The target was an ACB (acyl-CoA-binding) domain-containing protein from a viral metagenome, and the sequence used may be just one domain of it.

Target sequence: MELNLEQQFQDYVALIKTKDPLPSDSDLLILYGLYKQSTQGDCNTPQPWSIQLAARARWDAWYKNYGMDRNVAMEKYIEKVNELMDEQNGGQ

The site lay across several helices and the loops joining them, mixing hydrophobic and aromatic side chains with charges of both signs. The binder was a 116-residue nanobody.

Starting binder: EVKLVESGGGLVQPGGSLRLSCAASGSKYKFVLMGWYRQTPGKQRDLVADISYSGSINYGDSVKGRFTISRDNTKNTVYLQMNSLKPEDTAVYYCYGWLIDSEDYWGQGTQVTVSS

Computed backbone of the complex, before any changes:
């Protein structure tokens, strides 16, 4: 059960790489946050002090999922990728 | 294996110009974000500039108006045009990139020295 979900998650990580065009900046941050929660759990690094938009935005996207179970994060990642790939197919 | 390869560093007099380039190799996938950080001994790496795939640009305050970042999405390459260089711009400049599914990628760095 857990191995099956993990494998499905990794398959979807590979799948989103094929998307052209790339998802929007906001969707990319959602995917990043769910990916980090899925692979590393709760955010465990200090919030960046500098106004480095990308580093701060990614940290915030990860921290937003604080407390989320890893399996739930994997499921949400898969759902988000499906949503984005459906937009690609449905927009044909 | 994904690698970022910098070029264009060197020694230049104050007021001079340099153009840095960084090409990604080993990746079929596009970088969400590419950019440049710089570091002097004993200090943290500071953002110089970054540019998203969609073209959104951010500059560090100390380089705004003097440096221009651009990217070629078809070549996975980012450029930094550095004008009106000052001694305080002396640093190791690191290429930086973020792919959609992974951690940050860093180049090995290129030395820029601004001195008389």

All structures and binding outcomes here were predicted by computation, and none was measured in an assay. Numbering runs sequentially along each chain, not by an antibody scheme. Target residues are labelled as such, and the rest are the binder's.

At the start, Trp98 in CDR3 lay against target Tyr32 and Arg58, and Tyr96 hydrogen-bonded to that arginine. Ile100 sat among target Ile16, Lys17, Pro23 and Leu28, while Asp101 formed a salt bridge with target Lys17. Each variant was made from the best design so far, the current lead, and compared with it.

## Variant 1: position 54

Ser54→Arg strengthened predicted binding. This CDR2 serine had only grazed target Asp25. Arginine formed a salt bridge with it and hydrogen-bonded to the backbone of target Leu22 and Pro23, so its reach and charge probably suited this loop. The variant became the current lead.

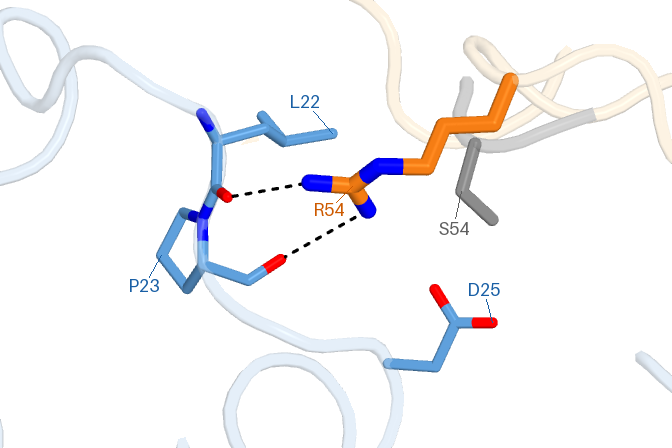
Ser54→Arg beside target Leu22, Pro23 and Asp25, with the old side chain gray, the new one orange and target residues blue. Here and below, any dashes link polar atoms that lie close in one sampled model; a bond that most other predictions lack is treated as absent in the text.

## Variant 2: positions 54, 96 and 104

Following Arg54→Lys + Tyr96→Arg + Asp104→Glu, the complex showed greatly impaired predicted binding. No reliable pose emerged. The arginine's loop contacts and the tyrosine's bond to target Arg58 had been disturbed together, so no one mutation could be blamed.

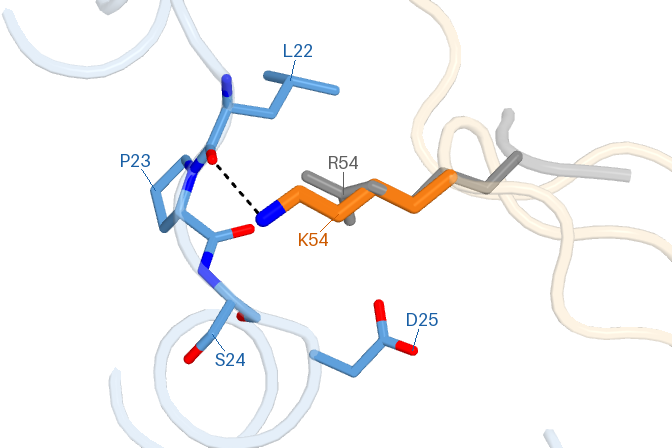
Arg54→Lys with target Leu22, Pro23, Ser24 and Asp25.

## Variant 3: position 29

For predicted binding, Tyr29→Ser was beneficial. Both residues rested against target Lys17 from CDR1, so the contacts did not explain the gain, though the ring was evidently dispensable. The serine joined Arg54 in the current lead.

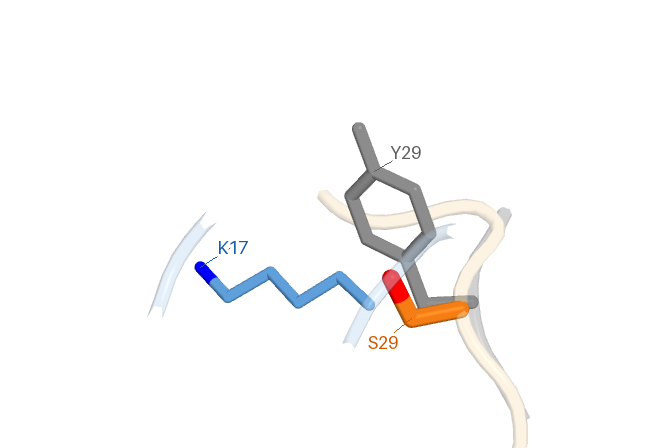
Tyr29→Ser beside target Lys17.

## Variant 4: position 101

With Asp101→Asn, predicted binding went down. The neutral amide gave up the salt bridge to target Lys17, settling against target Tyr35 and Tyr77 and hydrogen-bonding to the latter. Arg54 also lost its bridge to target Asp25, and the new contacts apparently did not cover these losses.

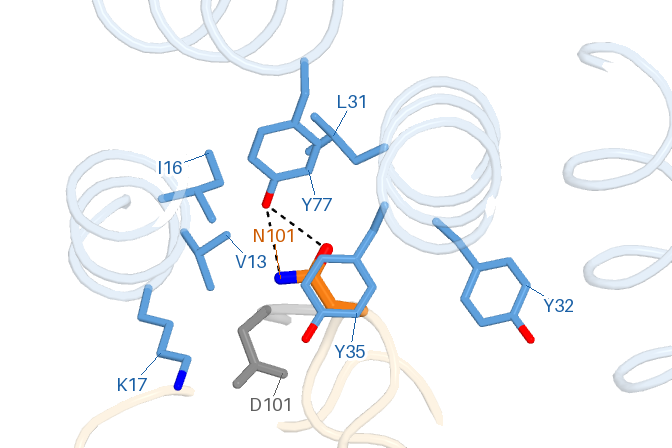
Asp101→Asn among target Val13, Ile16, Lys17, Leu31, Tyr32, Tyr35 and Tyr77.

## Variant 5: position 96

Tyr96→Arg sharply weakened predicted binding. The tyrosine had packed against target Arg58 and hydrogen-bonded to it, whereas arginine found no stable partner. The pose shifted, and Arg54 lost its salt bridge. Bringing one positive charge toward another was a likely cause.

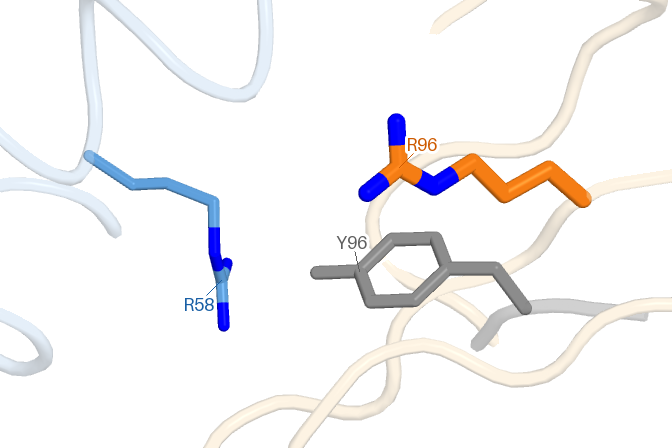
Tyr96→Arg near target Arg58.

## Variant 6: position 54

Following Arg54→His, modelled binding was severely impaired. Histidine kept the backbone hydrogen bonds to target Leu22 and Pro23 and packed along the loop, but made no salt bridge with target Asp25. Trp98 also lost touch with target Leu28. In this setting, a new bond from Ser52 to target Asp25 seemed a poor substitute for the charge pair.

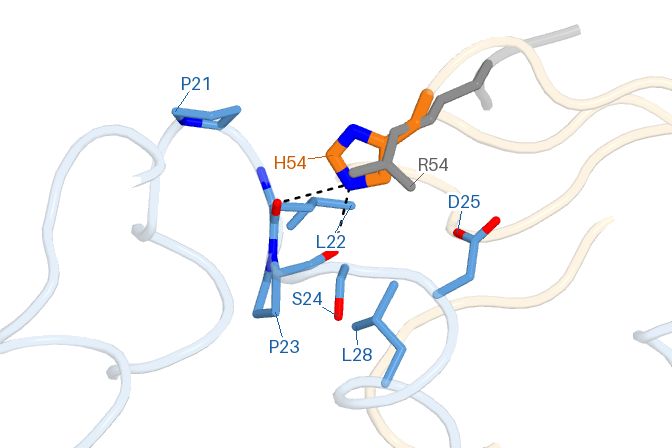
Arg54→His beside target Pro21 through Asp25 and Leu28.

## Variant 7: position 32

For predicted binding, Val32→Ser was strongly detrimental. The CDR1 valine had packed against target Leu28, which the smaller, polar serine only brushed. Ser52 and Ser56 gained hydrogen bonds to target Asp25 while Arg54 lost its bridge, so the cost may have come partly from rearrangement in CDR2.

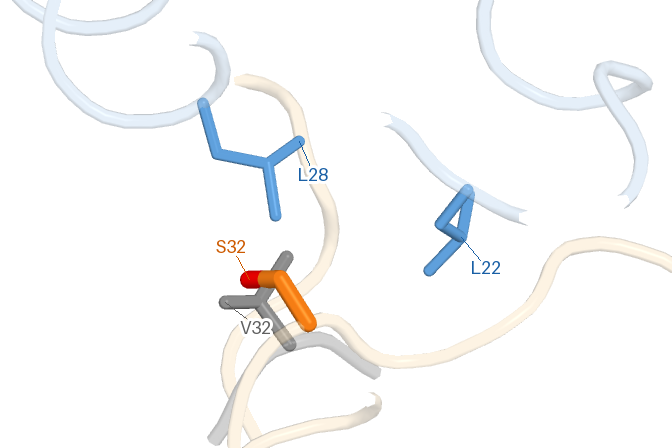
Val32→Ser near target Leu22 and Leu28.

## Variant 8: position 52

When Ser52→Arg was applied, computed binding fell. The serine had no lasting contact in the current lead, and arginine merely skimmed target Asp25 and Ala54. Arg54 lost its salt bridge, suggesting that a second long cation interfered with the first.

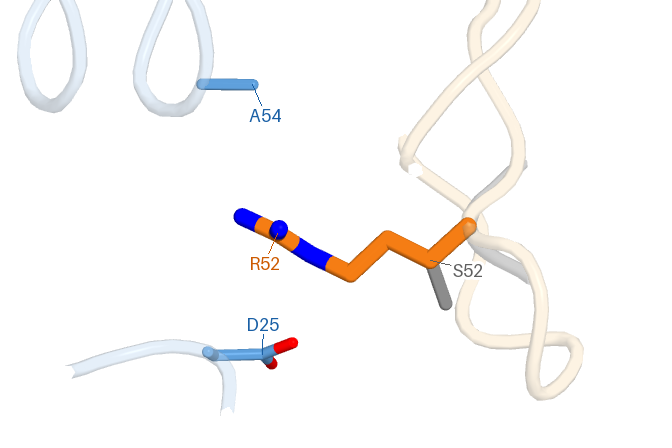
Ser52→Arg near target Asp25 and Ala54.

## Variant 9: positions 28, 54 and 104

Lys28→Ile + Arg54→Ser + Asp104→Pro greatly weakened predicted binding, leaving no trustworthy pose. Lys28 had made no steady contact, but Arg54 had held the target loop and Asp104 had hydrogen-bonded to target Tyr32. Proline may also have constrained CDR3, although the effects could not be separated.

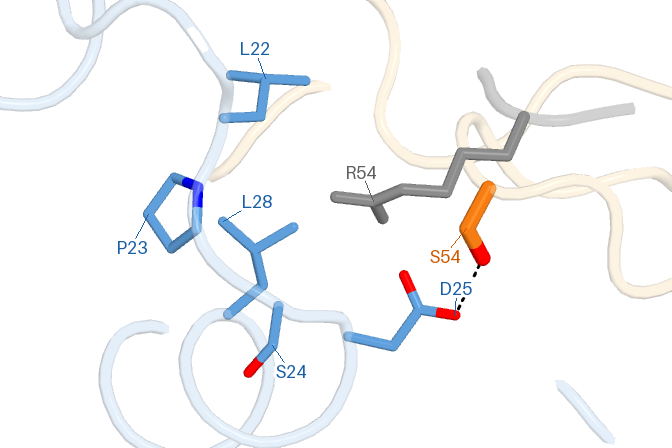
Arg54→Ser with target Leu22 through Asp25 and Leu28.

## Variant 10: positions 96, 100 and 102

Following Tyr96→Thr + Ile100→Val + Ser102→Val, predicted binding was far poorer, and the complex could not be placed with confidence. The original residues had touched target Arg58, Lys17, Leu22, Tyr32 and Tyr35. Shortening two side chains while enlarging a third may have spoiled the fit of CDR3.

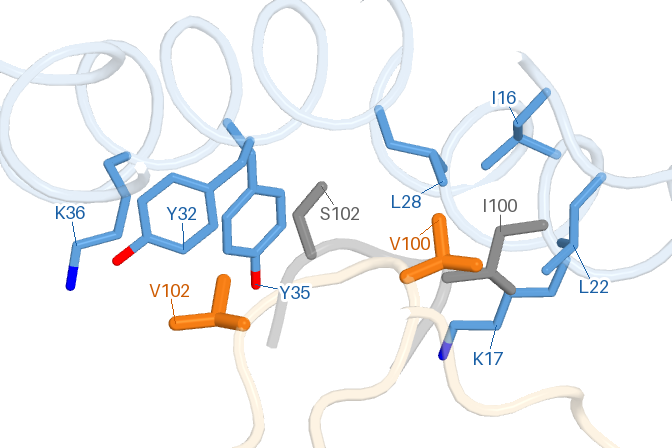
Ile100→Val and Ser102→Val among target Ile16, Lys17, Leu22, Leu28, Tyr32, Tyr35 and Lys36.

## Variant 11: position 102

Ser102→Val alone was highly detrimental to predicted binding. Valine lay against target Tyr32 and Tyr35 just as serine had, but Trp98 lost target Leu28 and Leu29, and Tyr96 stopped packing against target Arg58. The branched side chain probably displaced its CDR3 neighbours.

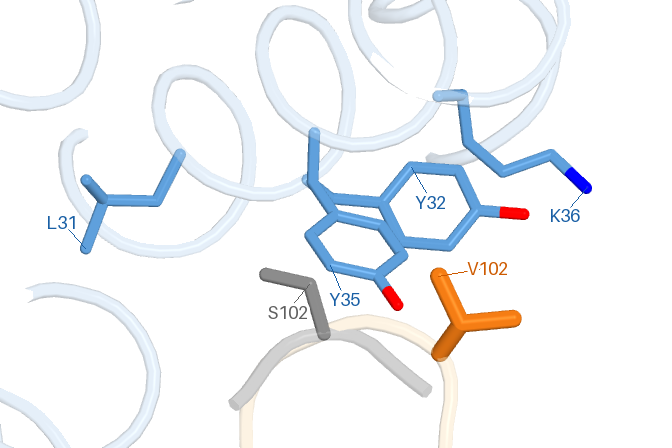
Ser102→Val beside target Leu31, Tyr32, Tyr35 and Lys36.

## Variant 12: position 29

With Ser29→Gln, predicted binding dropped. Serine had rested against target Lys17, while the longer glutamine held no consistent contact. A compact residue seemed to fit this spot better.

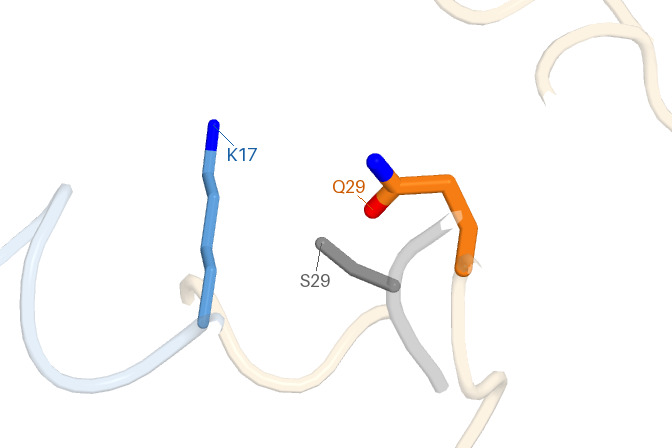
Ser29→Gln near target Lys17.

## Variant 13: position 54

Arg54→Ser on its own weakened predicted binding considerably. The backbone hydrogen bonds, the packing against target Leu22 and the bridge to target Asp25 all disappeared. Serine was presumably too short to engage the loop as arginine had.

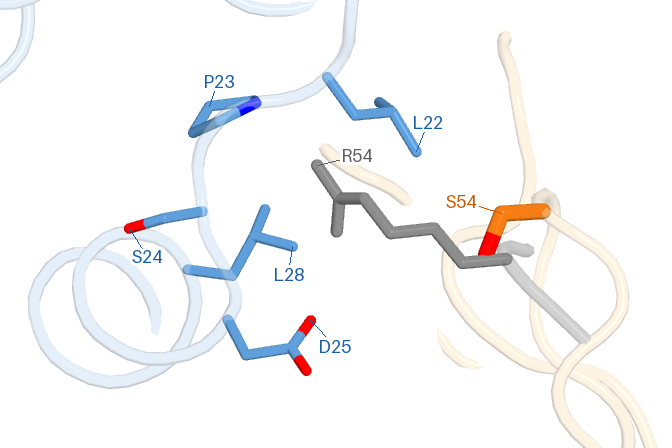
Arg54→Ser beside target Leu22, Pro23, Ser24, Asp25 and Leu28.

## Variant 14: positions 29, 98 and 104

Following Ser29→Tyr + Trp98→Phe + Asp104→Glu, modelled binding was badly impaired. Tryptophan had spanned target Leu28, Leu29, Tyr32 and Arg58, but phenylalanine reached only the arginine. Glutamate lost the aspartate's bond to target Tyr32, and the tyrosine, already less favorable than serine, still lay against target Lys17. Any of these could have contributed.

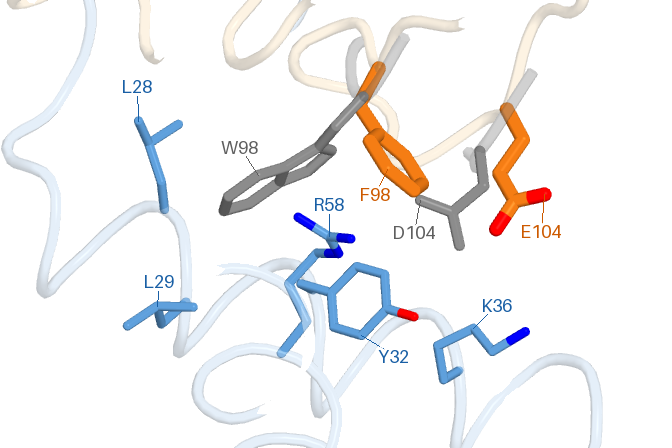
Trp98→Phe and Asp104→Glu with target Leu28, Leu29, Tyr32, Lys36 and Arg58.

## Variant 15: positions 29, 54 and 100

For predicted binding, Ser29→Tyr + Arg54→Ser + Ile100→Leu was very damaging. The pose moved, with Leu100 exchanging target Lys17 and Leu22 for target Leu28 and Tyr32. Tyr29 touched target Lys17 and Thr18, and Ser54 bonded to target Asp25 but not to the preceding backbone. Both reversions were already known to be unfavorable, so the leucine's own effect remained unclear.

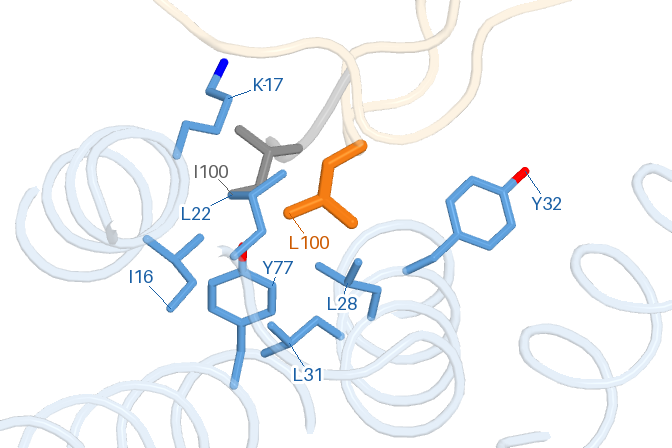
Ile100→Leu among target Ile16, Lys17, Leu22, Leu28, Leu31, Tyr32 and Tyr77.

## Variant 16: positions 32, 54 and 101

When Val32→Ser + Arg54→His + Asp101→Asn was applied, predicted binding went up, although each mutation had lowered it alone. Ser32 now maintained the packing against target Leu28. His54 kept the backbone bonds to target Leu22 and Pro23 and lay along target Pro23, Ser24 and Asp25, with Ser52 bonding to that aspartate. Asn101 again traded target Lys17 for target Tyr35 and Tyr77.

Each single mutation had cost the salt bridge from position 54. Together they may have settled into an arrangement that no longer needed it, though the contacts did not fully explain the reversal. All three were carried into the current lead.

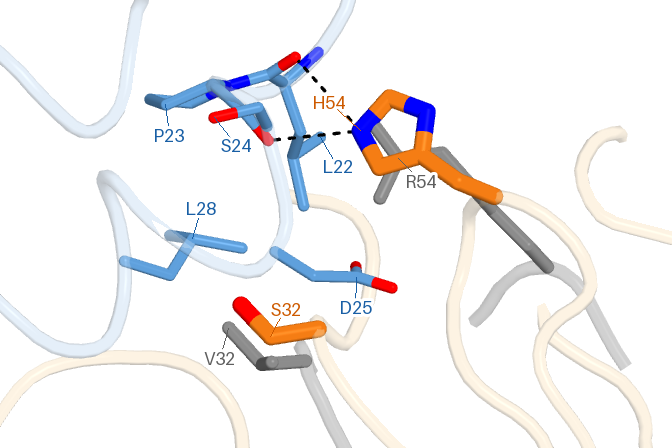
Arg54→His and Val32→Ser with target Leu22 through Asp25 and Leu28.

## Variant 17: positions 29, 54 and 98

Ser29→Phe + His54→Glu + Trp98→Phe markedly weakened predicted binding. Phe29 packed against target Lys17 and Thr18 but lacked the serine's hydrogen bond to the lysine backbone. Glu54 swapped the bonds to target Leu22 and Pro23 for one to the backbone of target Asp25, bringing like charges together. Phe98 lost target Leu28. Each was a plausible cost, but none was isolated.

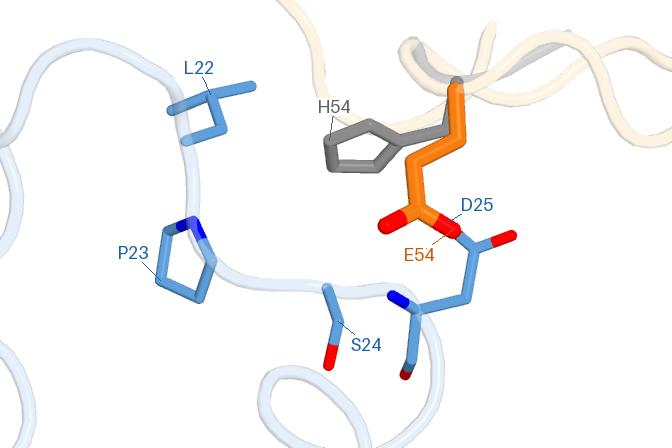
His54→Glu beside target Leu22, Pro23, Ser24 and Asp25.

## Variant 18: position 53

Following Tyr53→Leu, the complex showed impaired predicted binding. The CDR2 ring had packed against target Leu22, whereas leucine only grazed target Pro21 and Leu22. Lys30 and Ser32 lost their packing too, suggesting that the tyrosine also helped to seat CDR1.

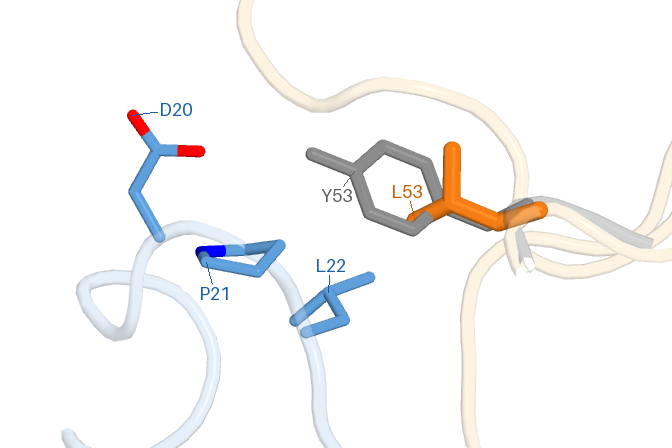
Tyr53→Leu near target Asp20, Pro21 and Leu22.

## Variant 19: positions 52, 54 and 101

For predicted binding, Ser52→Thr + His54→Ser + Asn101→Phe was severely detrimental, and no dependable pose was found. The replaced residues had hydrogen-bonded to target Asp25, the loop backbone and target Tyr77, respectively. Phenylalanine could not make that last bond and may have been too bulky, but the blame could not be apportioned.

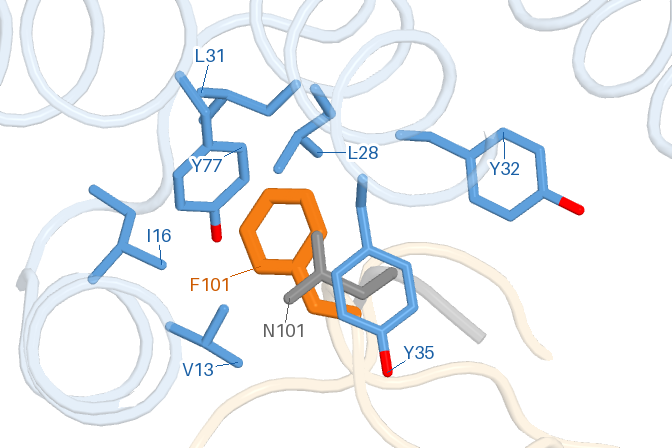
Asn101→Phe among target Val13, Ile16, Leu28, Leu31, Tyr32, Tyr35 and Tyr77.

## What the target favored

The best design was variant 16, which carried Tyr29→Ser + Val32→Ser + Ser54→His + Asp101→Asn relative to the start. Its predicted binding was far better than the starting design's, and its interface was modelled with confidence.

Final binder: EVKLVESGGGLVQPGGSLRLSCAASGSKSKFSLMGWYRQTPGKQRDLVADISYHGSINYGDSVKGRFTISRDNTKNTVYLQMNSLKPEDTAVYYCYGWLINSEDYWGQGTQVTVSS

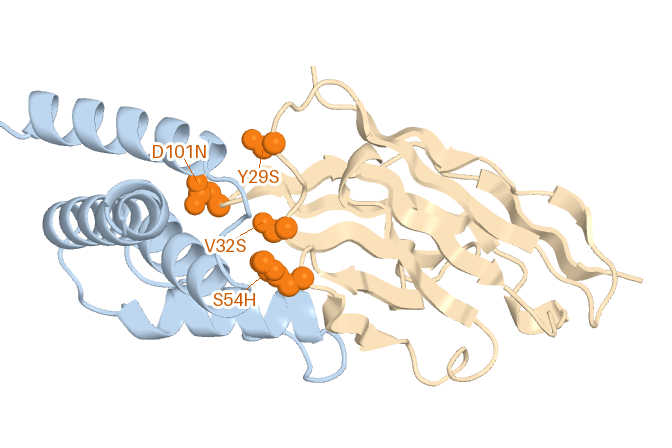
The final complex, with the target pale blue, the binder pale orange and side chains that differ from the start as orange spheres.

On the target's Leu22–Asp25 loop, the predictions favored a residue at position 54 that could hydrogen-bond to the backbone: arginine, or histidine when accompanied by Ser32 and Asn101. In the final design, Ser52 and Ser56 bonded to target Asp25, and the ring of Tyr53 covered target Leu22.

On the helices, they favored keeping Tyr96 bonded to target Arg58, the broad ring of Trp98 across target Leu28, Tyr32 and Arg58, and hydrophobic Ile100 against target Ile16, Lys17 and Leu28, although the last two were never varied alone. Small serines suited positions 29 and 102. Asn101 bonded to target Tyr77, while Glu103 supplied a salt bridge to target Lys17.

The predictions disfavored arginine at 52 or 96, leucine at 53, serine at 54, and the larger residues tried at 29 and 102. An acid facing target Asp25 was probably also one to avoid. Ser32, His54 and Asn101 were favored as a set, even though each was disfavored alone.